The binder covered a surface of a WYL domain-containing protein from Microbacteriaceae made up of several β-strands and their flanking loops, where nonpolar side chains lie among charged ones.

Target sequence: MAGQSAADLPALPRRVEPHGVVLRGGRWYLLAWDLDRHDWRVFRLDRVHPRSPGGAPFARRPLPGPDAAAVVAARAKGSADADRWPCEGAVDLELPPREVAPWVADGLLEARGEHRSRLTIGSWSWAGVLAAALRFDAPFTVVGPPELRAAAEVAAARLRGGSA

The starting minibinder had 78 residues: MKSYRLIIEFPSGSKLTFRSRSGTPNANVREFDLDDDDSPIILDVSDRDTTKSPPDFDSSEDDVHKAGNATIRVVEEE

Predicted structure:
Amino acid sequence: MAGQSAADLPALPRRVEPHGVVLRGGRWYLLAWDLDRHDWRVFRLDRVHPRSPGGAPFARRPLPGPDAAAVVAARAKGSADADRWPCEGAVDLELPPREVAPWVADGLLEARGEHRSRLTIGSWSWAGVLAAALRFDAPFTVVGPPELRAAAEVAAARLRGGSA
Amino acid sequence: MKSYRLIIEFPSGSKLTFRSRSGTPNANVREFDLDDDDSPIILDVSDRDTTKSPPDFDSSEDDVHKAGNATIRVVEEE
Repeated sequence: MAGQSAADLPALPRRVEPHGVVLRGGRWYLLAWDLDRHDWRVFRLDRVHPRSPGGAPFARRPLPGPDAAAVVAARAKGSADADRWPCEGAVDLELPPREVAPWVADGLLEARGEHRSRLTIGSWSWAGVLAAALRFDAPFTVVGPPELRAAAEVAAARLRGGSA
Repeated sequence: MKSYRLIIEFPSGSKLTFRSRSGTPNANVREFDLDDDDSPIILDVSDRDTTKSPPDFDSSEDDVHKAGNATIRVVEEE
């Protein structure tokens, strides 16, 4: 493959002070102070690749919240407008909440009966919201907003159009 | 009251240790924080801030015991 995905390219080196780890939505996250940007950052642990076995020691910093899980949740939900997902929509999934909950990282999950769940999903694009819903491999309907409903119609047409 | 340590080992030989403030690791959200008694080290990593990255269409699920090439162990302490 001539092109490279984000997972294949070496990211710029970052010096970080690891302060906590959170399992959320089926993924592990590392909360660390970024020494180069002088700010707290949340990294996906599966994308952290230390280049040496030992670094300099550091003194623990006060977290910007009560614990690492609260900080990760705040970054997902309560941060400034610049940290919000540009696209956020809701779907009703034909799955019980216990089958959905482990995969909810920064969304809102509501029970809609024993076998149905309402999931609010954020992404960089409406197609990304749909992709997240599709990954459950279960029937779903779009609740809204109208932009998500329109994107679902476009996606469906694209999938059918390959055969016409 | 039980407490837990989380130990992360990377192929580079780096090892991180955190502690749990709650008793069980099987809740929807689990956290492990740096202990005051730990001797933590700076990591020189090559990754991007995931809170601002474009969607990842090829990402796989993490195992509770593995994230990428890192191994994760949760050890009960008394």

All structures and changes in binding described here were predicted, not measured. Each candidate was built on, and compared with, the best design so far. Residues are the binder's unless labelled as the target's.

The first candidate carried S14F/F18N/L34E. S14 had hydrogen-bonded to the backbone of target S52 and P53, F18 had covered target P18 through V21, and L34 had touched target H19, F58 and R60. The predicted verdict was destabilizing for binding. The pose shifted, position 14 lost its hydrogen bonds, and N18 and E34 only grazed the target. Losing the ring at 18 may have contributed.

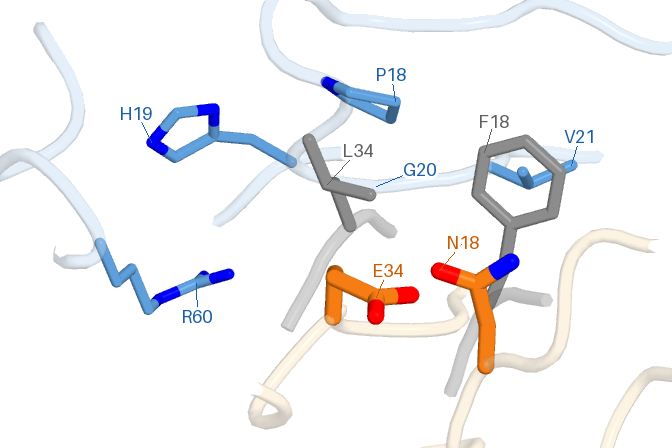
L34E and F18N near target P18 through V21 and R60, with the old binder overlaid on the new pose (old side chains gray, new ones orange, target residues blue). Each close-up shows one of several predicted models, with close polar atoms joined by dashes; the description keeps to bonds found in a majority of the models.

In F10Y/L16G/R48L, the original F10 had rested on target L45, V48 and P50, L16 on target P18, and R48 on target A6 and A11. With these changes, engagement was expected to be severely impaired. No reliable pose emerged, so contacts could not explain why. A buried hydroxyl at 10 or a strand loosened by glycine was a possible cause.

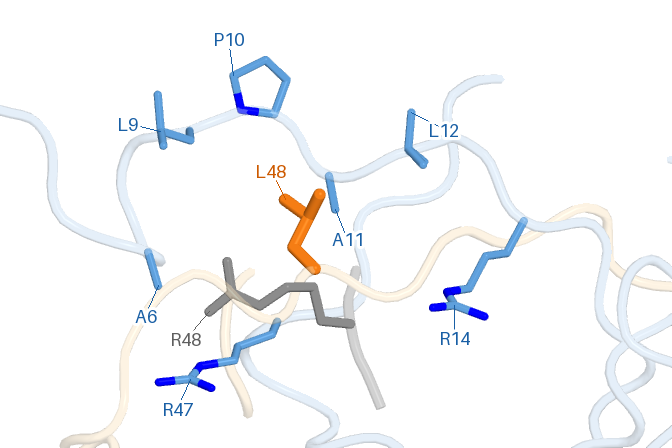
R48L placed on the earlier pose, near target A6, A11 and R14.

F18E/R21E replaced the ring over target P18 through V21 and an arginine that brushed target P66 and D67. Under this pair, computed affinity went down sharply. The binder could not be placed with confidence, plausibly because burying glutamate on a largely nonpolar patch is costly.

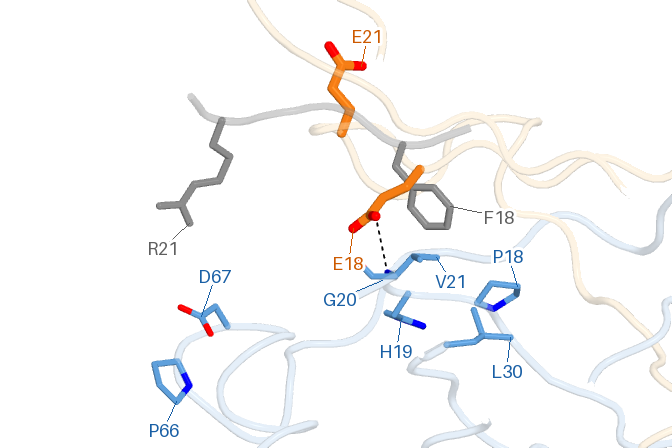
F18E and R21E with target P18 through V21, P66 and D67.

Before V29N/D44T/V45F, V29 had made only glancing contacts, D44 had formed a salt bridge and backbone hydrogen bond with target R51, and V45 had touched target R14, V16, V48 and P50. In silico, affinity improved over the best design so far, and all three changes were kept. In a shifted pose, T44 exchanged target R51 for target P13, while F45 retained valine's contacts and added target F43 and H49. The ring probably filled this site better, although it was not tested alone.

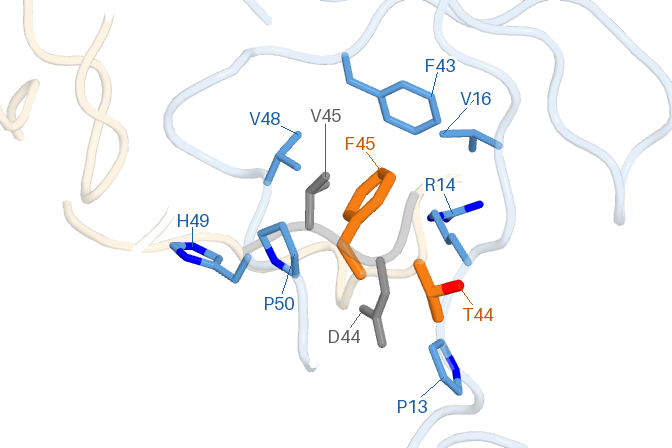
V45F and D44T with target P13, V16, F43, H49 and P50.

D49E/P55R/A70V altered D49, a salt-bridge partner of target R47, and two residues without steady contacts. The set was predicted to be strongly destabilizing for binding. The pose moved, the salt bridge disappeared, and V70 met target W28, L45 and D46. The longer acid or the bulkier valine may have displaced the binder.

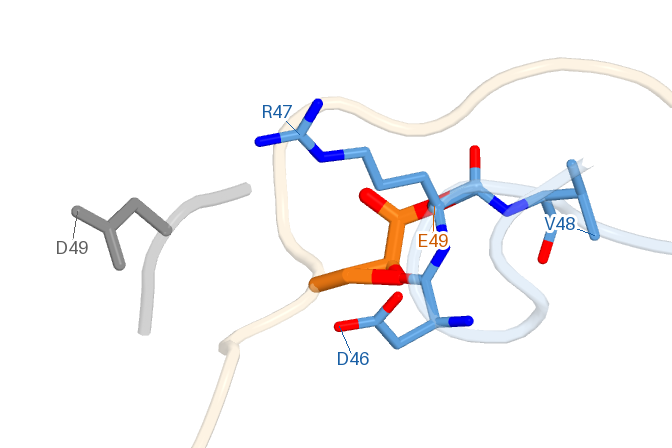
D49E near target D46, R47 and V48, with the old binder overlaid on the new pose.

In I42L/A67H, I42 had lain against target L35, A56 and F58, and A67 against target W28, L45 and D46. A binder taking on both changes was expected to engage far less well. L42 lost target F58, and H67 hydrogen-bonded to target W28 but left target L45 and D46. Either side chain may have fitted its site poorly.

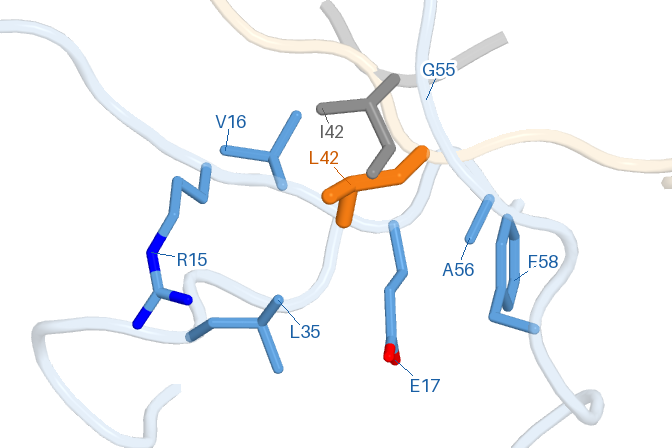
I42L among target V16, L35, G55, A56 and F58.

F18L/F32I replaced two rings, F18 on target P18 through V21 and F32 on target W28. Under these changes, modelled affinity went down. In an altered pose, L18 reached only target P18, whereas I32 kept its backbone bond to target V21 and its contact with target W28. Leucine apparently could not match the coverage of a flat ring.

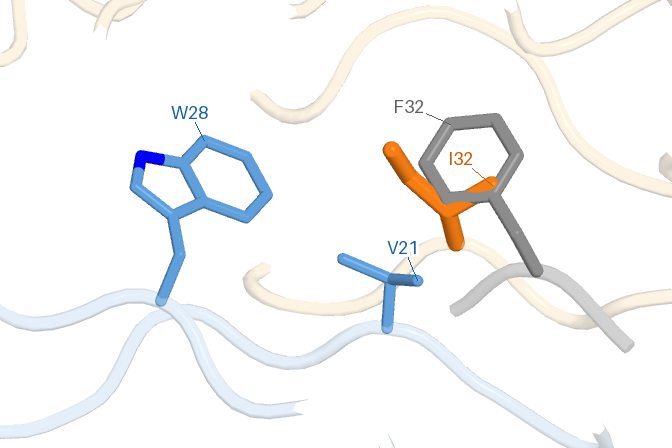
F32I beside target V21 and W28, with the old binder overlaid on the new pose.

Before S12D/N29Q/I41P, S12 had hydrogen-bonded to the backbone of target P50, N29 had skimmed target L23, and I41 had lain along target G54 through A56. Computed affinity was on par with the best design so far, which was retained. D12 lost the hydrogen bond and P41 touched only target G55, but new contacts from L6 and F32 to target V21 may have compensated.

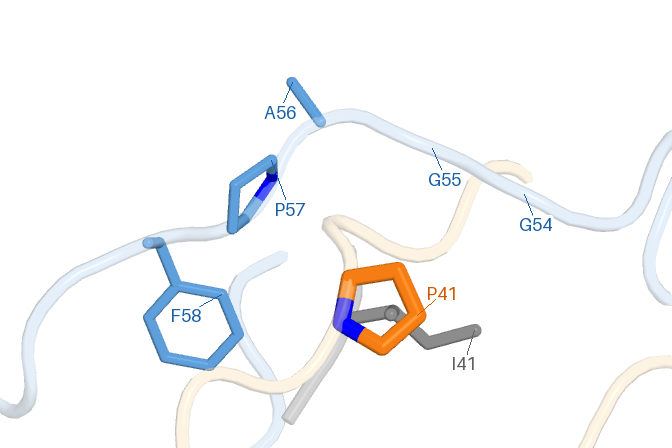
I41P beside target G54 through F58.

E31G/I41D changed the same isoleucine and a glutamate that had touched target A69 and sat close to the like-charged target D67. The predicted verdict was stabilizing for binding, and both changes were carried forward. D41 stayed on target G55 and A56, F32 gained target V21, and D33 gained target D67 and A68. Relief of repulsion at 31 was a plausible but uncertain reason, since D33 is also acidic.

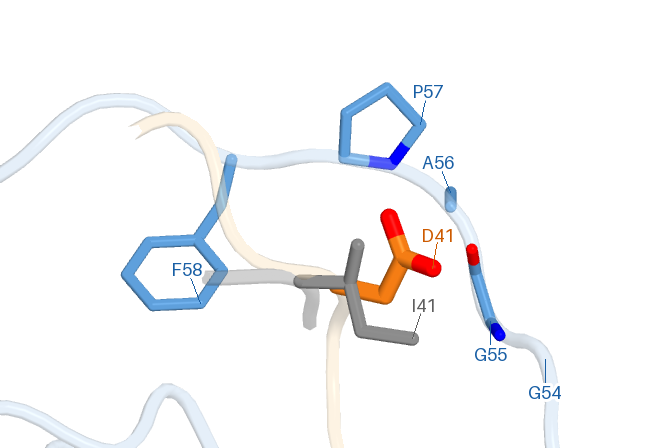
I41D beside target G54 through F58.

In F10R/R30F/D36K, F10 had covered target L45, V48 and P50, R30 had shared a backbone hydrogen bond with target L23, and D36 had formed a salt bridge with target R60. With these changes, engagement was expected to be greatly impaired. F30 kept the backbone bond, but R10 traded nonpolar packing for hydrogen bonds to the target backbone, and K36 put a positive charge against target R60. Either could have been costly.

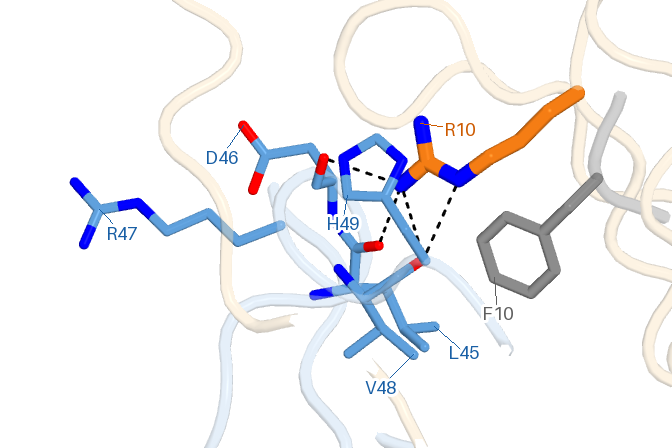
F10R near target L45 through H49, with the old binder overlaid on the new pose.

F18S/L34N/D47S removed the ring on target P18 through V21, the leucine on target H19, F58 and R60, and a salt bridge to target R14. Under this set, predicted affinity fell steeply. No dependable pose was found, though the result fitted the earlier signs that position 18 needed its ring.

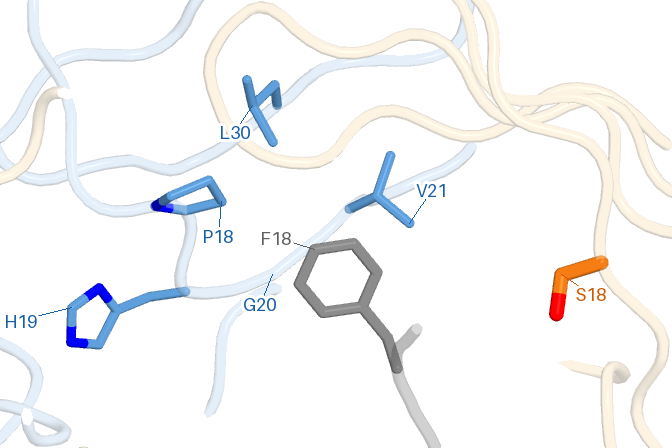
F18S placed on the earlier pose, near target P18 through V21 and L30.

Before N29Y/L34E/S46H, N29 had lacked a steady partner, L34 had touched target H19, F58 and R60, and S46 had shared a backbone bond with target H49. In silico, affinity roughly matched the best design so far, and the changes were not adopted. E34 lost steady contact, while H46 added target P13 and R51. Either L34 was dispensable or gains elsewhere offset its loss.

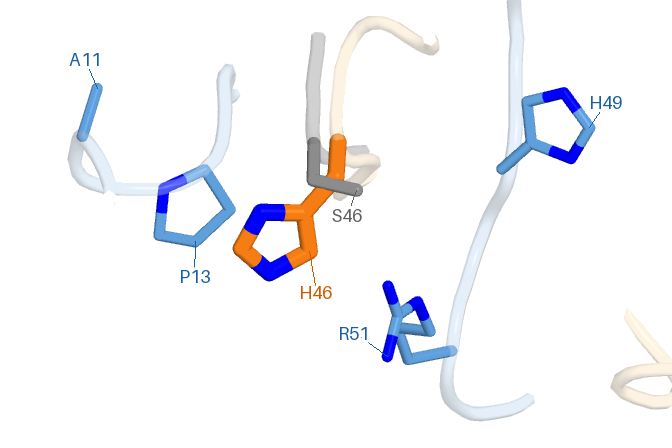
S46H near target P13, H49 and R51, with the old binder overlaid on the new pose.

F18Y/F32L/L43Q affected F18 on target P18 through V21, F32 on target V21 and W28, and L43 on target V16, P18 and P50. The computed verdict was strongly destabilizing for binding. In a shifted pose, Y18 kept the ring's contacts and added a hydrogen bond, but L32 and Q43 made no lasting contact, making them the likelier causes.

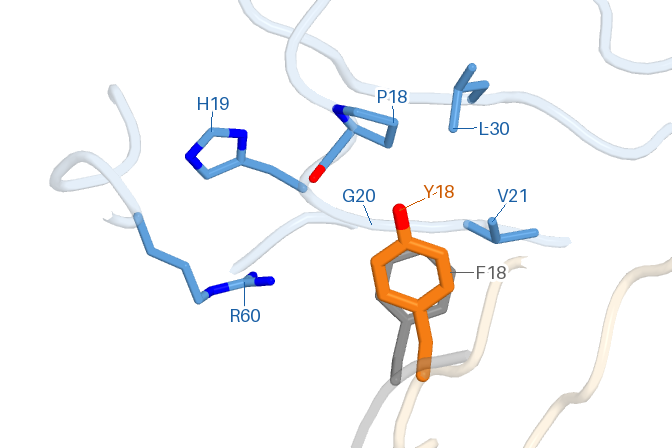
F18Y with target P18 through V21, L30 and R60.

In L6K/R30K/F32L, L6 had touched target W28, R30 had bonded to the backbone of target L23, and F32 had engaged target V21 and W28. A binder with these changes was expected to engage much more weakly. K6 remained on target W28, but K30 moved to target W103, and both K30 and L32 lost their backbone bonds. This suggested that the segment had peeled away from the target strand.

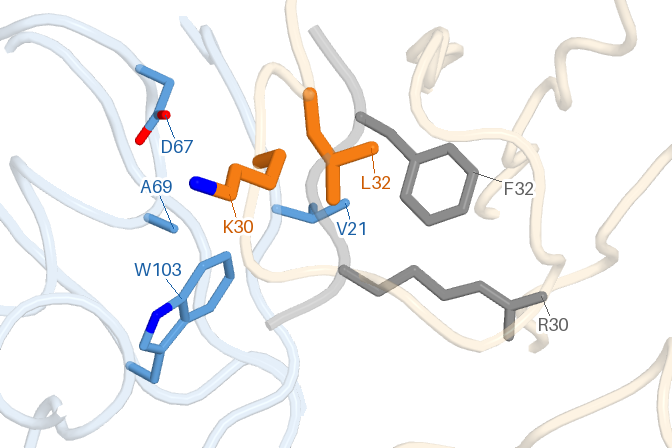
R30K and F32L near target V21, A69 and W103, with the old binder overlaid on the new pose.

Before D33A/L34I/A67M, D33 had hydrogen-bonded to the backbone of target A68, L34 had touched target H19, F58 and R60, and A67 had met target W28, L45 and D46. Under these changes, modelled affinity went down. I34 and M67 kept their packing partners, but hydrogen bonds to target A68 and R60 vanished, and F10 and I72 lost target L45. Methionine may have crowded those two away.

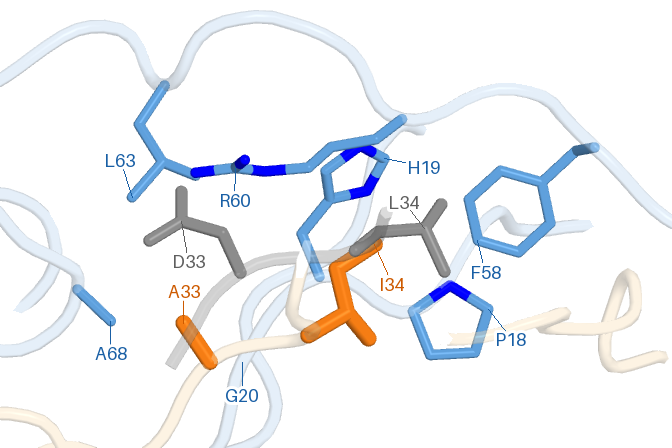
L34I and D33A with target H19, F58, R60 and A68.

D36E/S46V/D47I changed two aspartates, salt-bridged to target R60 and R14 respectively, and a serine bonded through its backbone to target H49. Computed affinity improved over the best design so far, and the set was kept. V46 preserved that bond and added target A11 and P13, while I47 lay against target R14, F43 and R47. The added packing probably outweighed both lost salt bridges, which often contribute little when exposed to water.

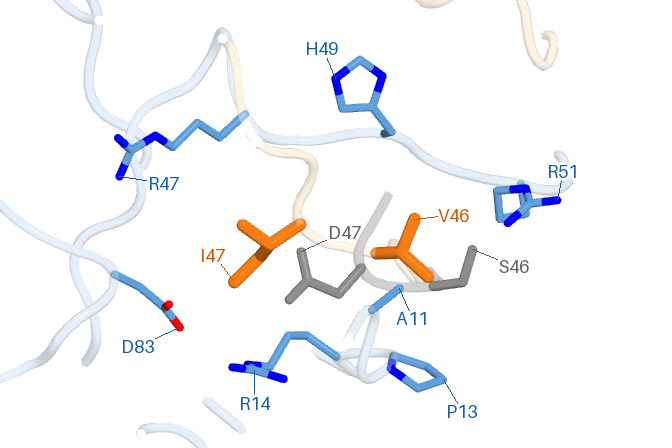
S46V and D47I with target A11, P13, R14, R47 and H49.

In K52S/A70V, K52 had only brushed target A105, and A70 had touched target L45. The pair was predicted to be destabilizing for binding. S52 had no steady contact and V70 stayed on target L45, while S12 and S14 lost their hold on target S52. The contacts at the changed positions did not explain the decline.

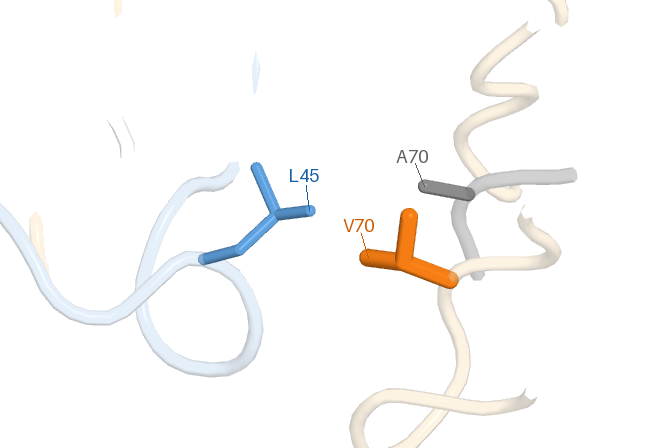
A70V beside target L45.

F32V/F45W/V46Y replaced F32 on target V21 and W28, F45 among target V16, F43 and V48, and V46 on target A11 and P13. With these changes, engagement was expected to be severely impaired. V32 lost its packing, and the backbone bonds of positions 45 and 46 slid from target R14 and H49 to target V16 and R51. The larger rings may have forced the strand out of register.

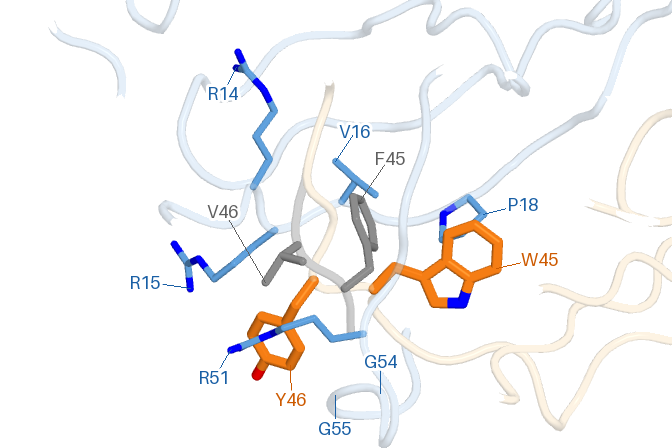
F45W and V46Y near target R14, V16, P18 and R51, with the old binder overlaid on the new pose.

The best design overall combined V29N/D44T/V45F, E31G/I41D and D36E/S46V/D47I. It was predicted to bind far better than the starting design, with a confidently modelled interface.

Final sequence: MKSYRLIIEFPSGSKLTFRSRSGTPNANNRGFDLDEDDSPDILTFVIRDTTKSPPDFDSSEDDVHKAGNATIRVVEEE

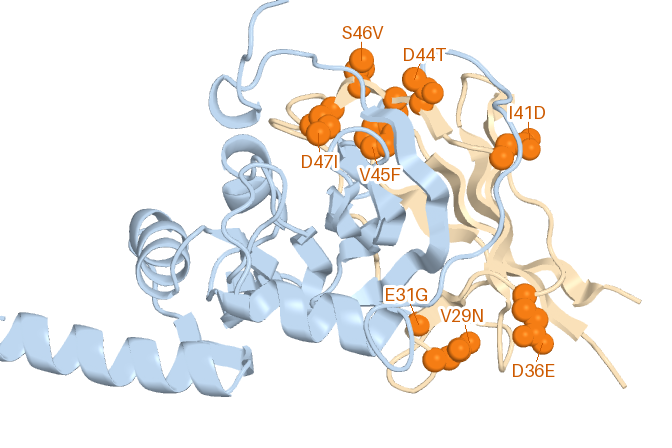
The final complex, with the target pale blue, the binder pale orange and side chains that differ from the start as orange spheres.

Overall, the predictions favored a binder that paired its backbone with the target's strands, notably through positions 30, 32, 43, 45 and 46, and covered the adjacent surface with well-sized nonpolar side chains. Phenylalanine suited position 10 on target L45, V48 and P50, position 18 on target P18 through V21, position 32 on target V21 and W28, and position 45 among target V16, F43 and V48. Aliphatic residues suited 42, 43, 46 and 47, alanine suited 67 and 70 near target L45, and positions 29 and 41 accepted varied chemistry. Because changes always came in groups, these assignments remained inferences. The predictions argued against shrinking the rings at 18 and 32, placing polar residues at 10 or 43, adding bulk at 67 or 70, enlarging F45 and V46 together, and possibly keeping an acid at 31 beside target D67.